Q: What is the target, and where does the binder sit?

A: It is a DUF2267 domain-containing protein from Oxalobacteraceae. The site combines nonpolar side chains, including Trp74, Ile103 and Phe116, with charged ones such as Arg70 and Glu108. Target and binder are modeled together, so every structure and outcome is a prediction rather than a measurement.

Q: The target sequence is MQMLNTRFFEAIASAVDLDDPAEQFLAQRFMIEAIGRVTSQLPEVAKSAAAVAKRFITGAATAEEVIAERVRLWRAIEGRDQSDKPDVLKIRTAICILHPMDIANSAETLEYFFMFWQQAGLAQAELEAAIQNKYGI

The starting design, a 63-residue minibinder, is MTIKELMEVLEKKLAEVEDEAVKADIKFLLFILRQKAQYGDEPAYEEDGANDLKDSIEKVLAA

Folding the sequences together gives this model.
């Protein structure tokens, strides 16, 4: 049986060309908005991730600031990064917005963002609101 | 090169690298590849066309 968020990803992947740079940029903006909507549900270490990522894509933060943020998050789950504990899964979900598009393909990143959002137990209504806002689904 | 072969190469590189930024990038790529491996040990990417994953892997291996 297919997970609900897999269906959302497939709907987006059918509606837009995720190899198109403009769609990759939109996907990154979508993920940043989604994480921003649930900052209160994140472990303390991850609460600044959306703000740093948003400042980067608007030119208000440097690449070095984004790098420092993702290093900090990876360090927080060092040795337990494959755990299924909610705090680890939430950090891994947030990490998706801190890796530049030239390190990870946006389609794979977006697919796994949806999957880990669901597994982490982040507020589904907030994800759906971000989907509606960016993709109109 | 298959998904599992690439994961082995990346794990070796991860053990060699001291730069925290490069380590984070490798960990993220391993995360992506681990999820792909659940669908079978297939070639990780197509030889031509959209090669973002290939480019990302080559970048970290060159670091």
């Amino acid at each position: 049986m297919q997970m609900l968020n897999t269906r959302f990803f497939e709907a987006i992947a059918s509606a837009v060309d995720l190899d198109d740079p403009a769609e990759q940029f939109l996907a990154q903006r979508f993920m940043i908005e989604a994480i921003g909507r649930v900052t209160s549900q994140l472990p303390e270490v991850a609460k600044s991730a959306a703000a740093v990522a948003k400042r980067f894509i608007t030119g208000a933060a440097t690449a070095e600031e984004v790098i420092a943020e993702r290093v900090r998050l990876w360090r927080a789950i060092e040795g337990r990064d494959q755990s299924d504990k909610p705090d680890v899964l939430k950090i891994r979900t947030a990490i998706c917005i801190l890796h530049p598009m030239d390190i990870a393909n946006s389609a794979e990143t977006l697919e796994y963002f949806f999957m880990f959002w669901q597994q982490a137990g982040l507020a589904q209504a907030e994800l759906e609101a971000a989907i509606q806002n960016k993709y109109g689904i | 090169m298959t998904i599992k072969e690439l994961m082995e190469v990346l794990e070796k590189k991860l053990a060699e690298v001291e730069d925290e930024a490069v380590k984070a990038d490798i960990k993220f790529l391993l995360f992506i590849l681990r999820q792909k491996a659940q669908y079978g040990d297939e070639p990780a990417y197509e030889e031509d066309g959209a090669n973002d994953l290939k480019d990302s892997i080559e970048k970290v291996l060159a670091a």

Binder Ala21, in helix 2, grazes target Ile67 and Val71. Is A21E predicted to improve on this design?

A: No, it is a large step backward, with no reliable pose to explain why. The starting design remains the incumbent, the best so far.

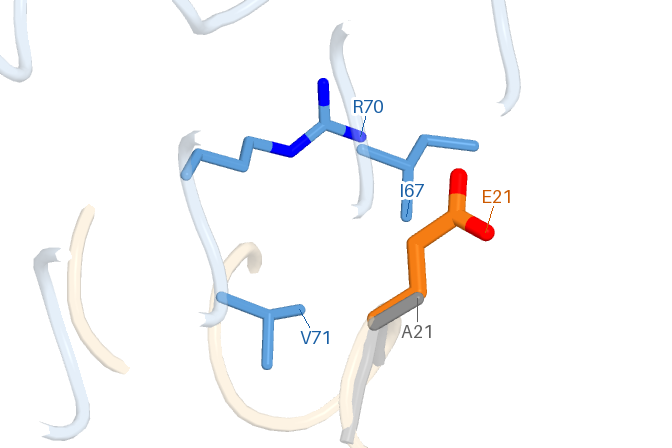
A21E overlaid on the earlier pose, with the old side chain gray, the new one orange, and target Ile67, Arg70 and Val71 blue. Throughout, dashed lines are the polar contacts of just the one model drawn; the description keeps to bonds found in a majority of the models.

Q: Binder Asp25 forms a salt bridge with target Arg70 and touches Ile103, while binder Lys27 lies against target Trp74. Should I expect D25N/K27L to leave binding intact or change it?

A: Expect a change, much for the worse. The model finds no dependable placement. Losing the salt bridge may matter, but neither substitution can be blamed separately.

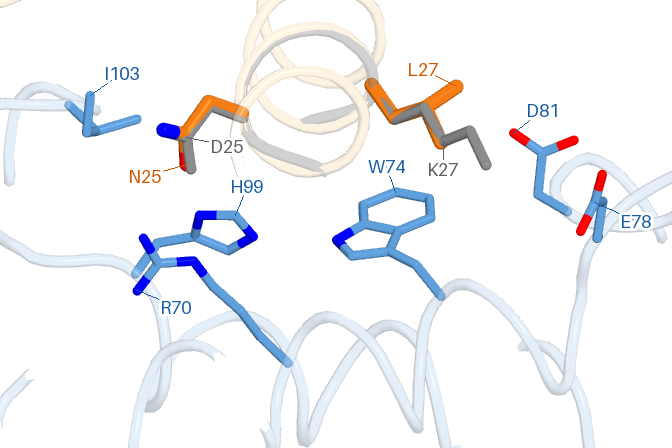
D25N/K27L overlaid on the earlier pose, near target Arg70, Trp74 and Ile103.

Q: Binder Ala50, in a loop, has no steady target contact. With A50S, should we expect improvement?

A: No meaningful change is predicted, and Ala50 stays. Serine makes no lasting contact either, which probably explains the indifference.

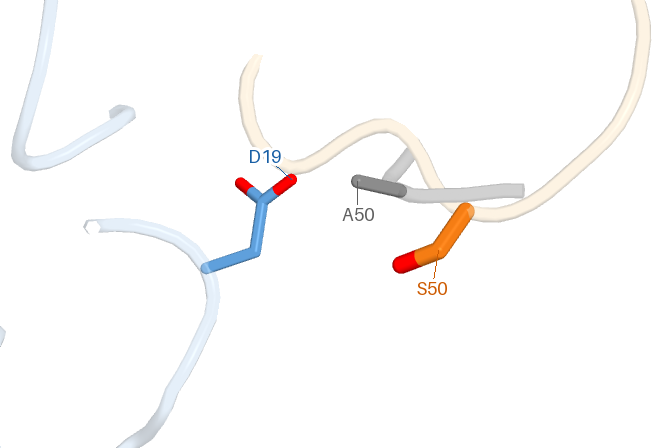
A50S, shown with target Asp19.

Q: Binder Phe31, in helix 2, contacts target Arg92, Tyr112 and Phe116. What consequence does F31L have?

A: Predicted binding becomes stronger, and F31L enters the incumbent. Leucine keeps Arg92 and Phe116 and trades Tyr112 for Trp74. A smaller nonpolar side chain may fit more comfortably among these bulky target residues.

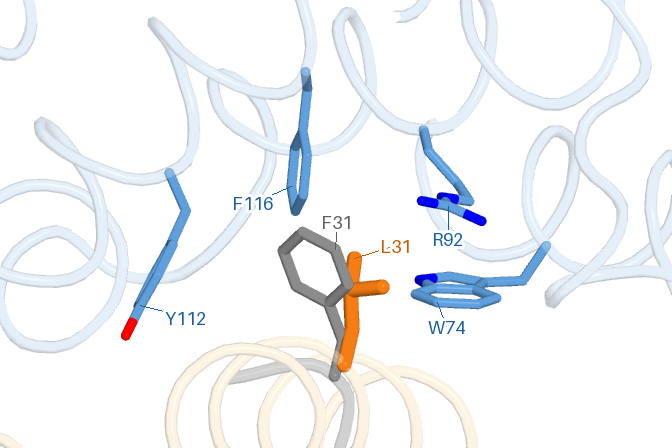
F31L among target Trp74, Arg92, Tyr112 and Phe116.

Q: Binder Phe28, also in helix 2, nestles among target Trp74, Ile95, Cys96, His99, Ile103 and Thr109. Does F28I lose or gain affinity?

A: It loses a great deal of predicted affinity and has no trustworthy pose. Isoleucine is hydrophobic too, but probably cannot fill the space a flat ring occupies.

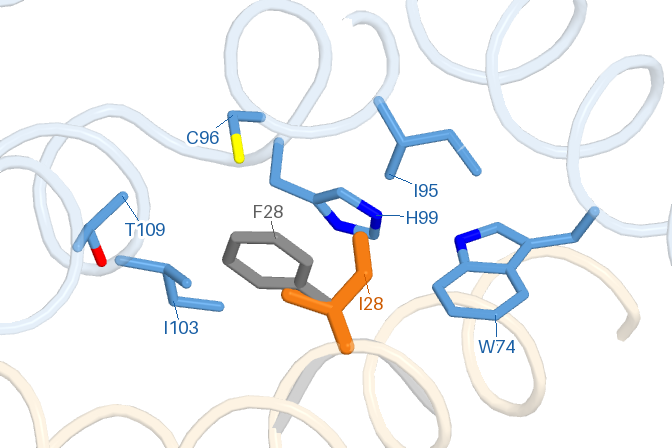
F28I overlaid on the earlier pose, among target Trp74, Ile95, Cys96, His99 and Ile103.

Q: Binder Ala21 still only brushes target Ile67 and Val71. Is A21E predicted to improve on the present incumbent?

A: Yes, and it is kept. Glu21 rests on target Ile67 and forms a salt bridge with Arg70, a plausible source of the gain. The background differs from the earlier attempt only by F31L, so the effect depends on position 31, though the contacts do not show how.

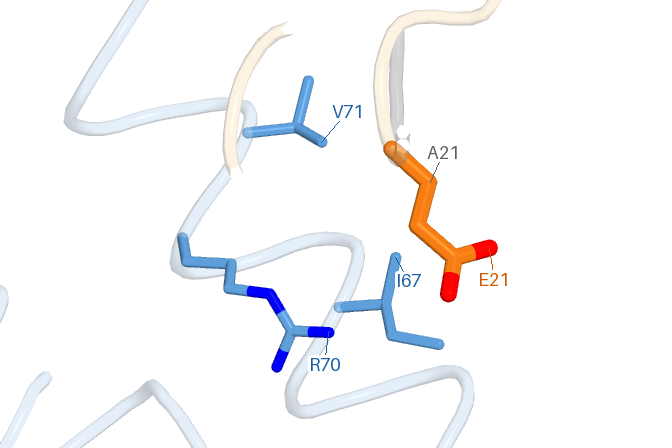
A21E beside target Ile67, Arg70 and Val71.

Q: Binder Arg34, in helix 2, leans on target Gln82. Should I expect R34S to preserve binding or change it?

A: Expect a change for the worse. Serine seems too short to reach Gln82 and holds no steady contact. Binder residues 52 and 53 also lose backbone hydrogen bonds to target Asn105.

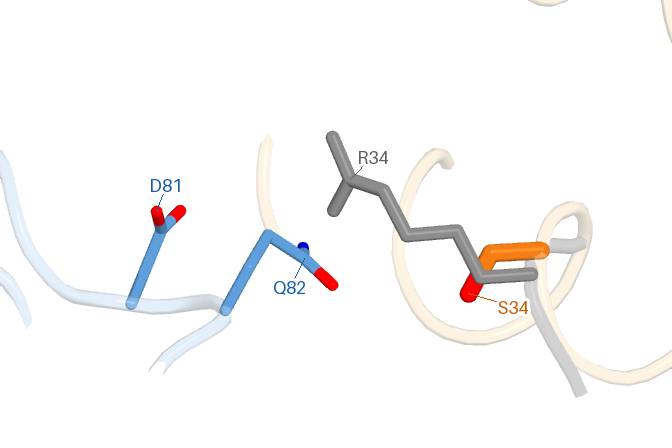
R34S near target Asp81 and Gln82.

Q: Binder Tyr39, in helix 2, skims target Met115. Binder Asp52, in helix 3, touches target Asp102 and has a backbone hydrogen bond with Asn105. With Y39R/D52N, should we expect improvement?

A: Yes, improvement is predicted, and both are carried forward. Arg39 forms a salt bridge with target Glu111. Asn52 retains the old contacts and also meets target Ala104, hydrogen bonding to its backbone. Both substitutions plausibly suit this acidic region, one adding positive charge and the other removing negative charge, but their shares cannot be separated.

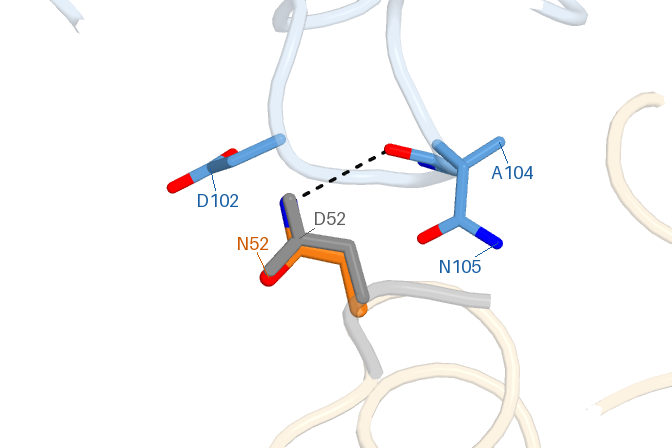
D52N beside target Asp102, Ala104 and Asn105.

Q: Binder Leu31 now sits against target Trp74 and Phe116, and binder loop residue Asn51 lightly touches target Asn105. What does L31F/N51E do?

A: Predicted binding becomes far weaker, without a reliable pose. This step reunites binder Phe31 and Glu21, a pairing that fares badly in the first step, but the added charge at 51 could also be responsible.

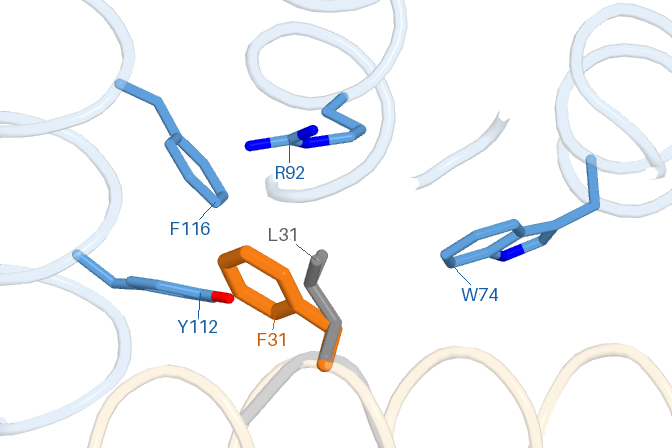
L31F overlaid on the earlier pose, among target Trp74, Arg92, Tyr112 and Phe116.

Q: Binder Asp25, in helix 2, still pairs with target Arg70 and contacts Ile103. Does D25L lose or gain affinity?

A: Predicted affinity drops sharply, and the placement becomes uncertain. Leucine, like the earlier asparagine, lacks a negative charge, suggesting that the bridge to Arg70 matters even with binder Glu21 sharing that partner.

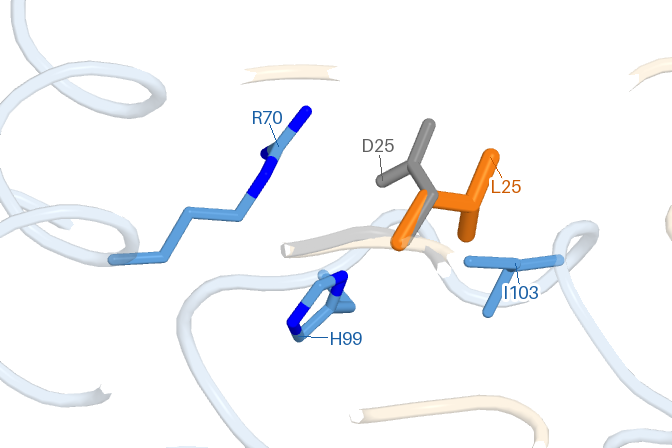
D25L overlaid on the earlier pose, near target Arg70, His99 and Ile103.

Q: Binder Phe28 fills the pocket formed by target Trp74, Ile95, Cys96, His99 and Ile103. Is F28L predicted to beat the incumbent?

A: No, it falls far behind. Leucine reaches only His99 and Ile103, and binder residues 31, 32 and 36 each lose contact with a target partner. The ring probably both fills the pocket and seats the rest of helix 2.

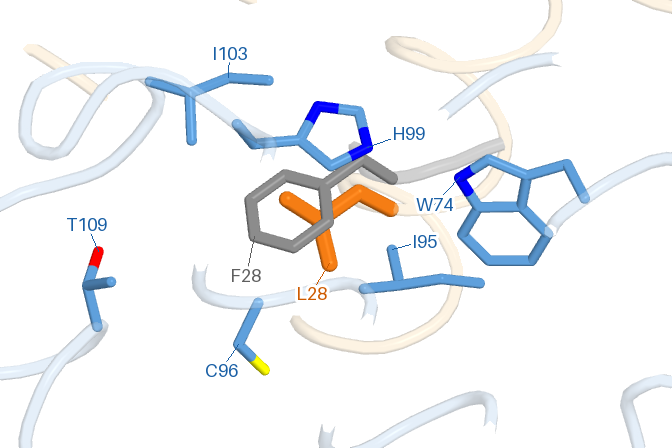
F28L among target Trp74, Ile95, Cys96, His99 and Ile103.

Q: Binder Lys27, in helix 2, lies along target Trp74. Should I expect K27E to leave binding intact?

A: No, expect it to become much worse, with no credible pose. Lysine's long, positively charged side chain may suit the tryptophan ring, whereas glutamate is shorter and could be repelled by target Glu78.

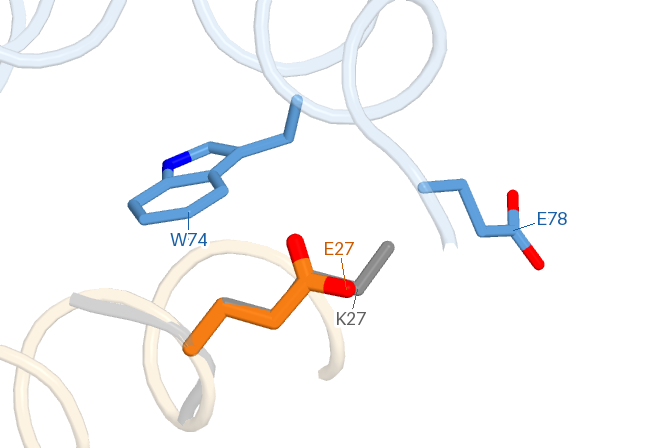
K27E overlaid on the earlier pose, near target Trp74 and Glu78.

Q: Binder Ser56, in helix 3, touches target Ile103 and hydrogen bonds to its backbone. With S56G, should we expect improvement?

A: No, expect a decline. Glycine makes only faint contact with Ile103, and binder Asn52 loses its hydrogen bond to target Ala104. Removing the hydroxyl likely loosens the hold on this stretch of backbone, and glycine may also destabilize the helix.

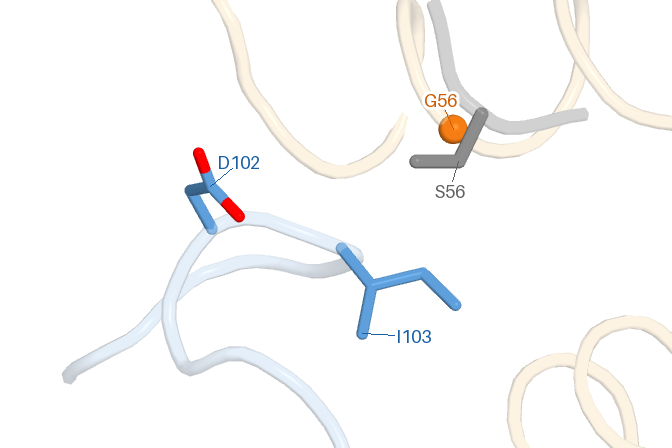
S56G beside target Asp102 and Ile103.

Q: Binder Phe28 occupies its pocket between target Trp74 and Ile103. What consequence does F28T have?

A: Predicted binding becomes much weaker, and no convincing pose emerges. Small, polar threonine presumably leaves the largely nonpolar pocket underfilled.

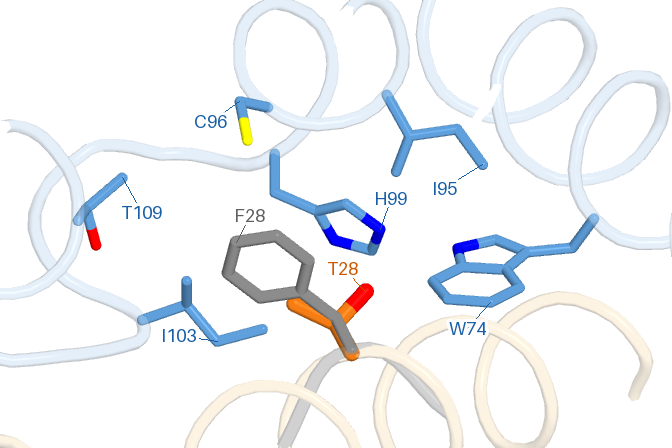
F28T overlaid on the earlier pose, among target Trp74, Ile95, Cys96, His99 and Ile103.

Q: Starting from the same Phe28 contacts, does F28P lose or gain affinity?

A: It loses heavily in the prediction, again with uncertain placement. Like the other replacements, proline lacks the aromatic ring, and it may additionally kink helix 2.

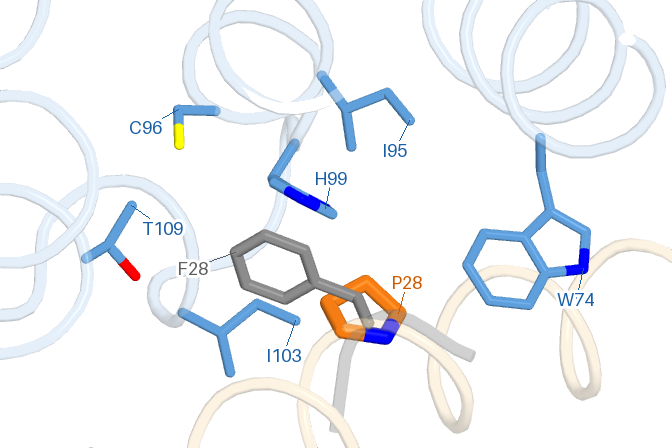
F28P with target Trp74, Ile95, Cys96, His99 and Ile103.

Q: Binder Leu53, in helix 3, rests on target Ala104. Is L53V predicted to improve on the incumbent?

A: No, it is a step backward. Valine touches target Ala104 and Asn105, but binder Asn52 loses its hydrogen bond to the Ala104 backbone. The shorter, beta-branched side chain may shift how the helix sits.

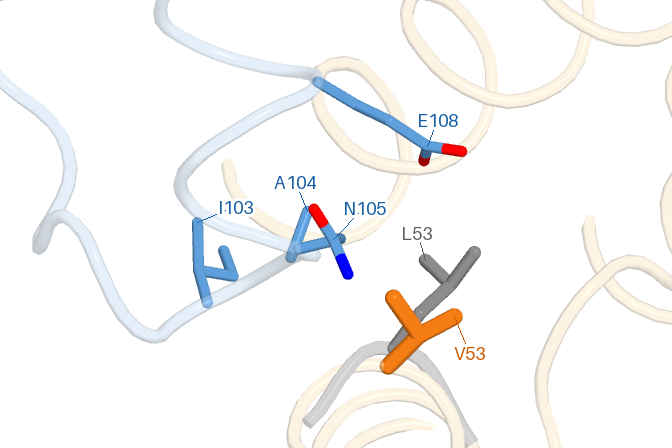
L53V near target Ile103, Ala104, Asn105 and Glu108.

Q: Which design comes out best?

A: The one carrying A21E/F31L/Y39R/D52N, predicted to bind far better than the start, with a confidently modeled interface. Its sequence is MTIKELMEVLEKKLAEVEDEEVKADIKFLLLILRQKAQRGDEPAYEEDGANNLKDSIEKVLAA

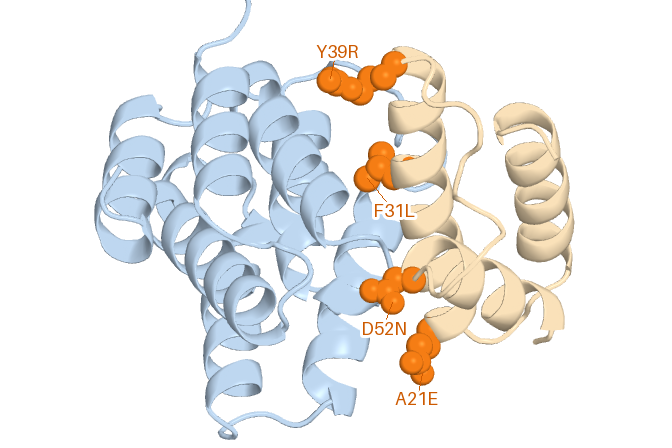
The final complex, with the target pale blue, the binder pale orange and side chains that differ from the start as orange spheres.

Q: What does this target want from a binder?

A: The predictions favor a helix with Phe28 filling the pocket beside target Trp74, flanked by Lys27 and the compact, nonpolar Leu31. They favor acidic side chains facing target Arg70: Asp25, and Glu21 when Leu31 is present. Binder Arg34 supplies the reach to target Gln82, and Arg39, facing target Glu111, is favored jointly with Asn52.

On helix 3, they favor Asn52 and Ser56 hydrogen bonding to the backbone of target Ala104 and Ile103, with Leu53 alongside. They disfavor smaller, nonaromatic residues at 28, losing the charge at 25, reversing it at 27, shortening the side chains at 34, 53 or 56, and combining Phe31 with Glu21.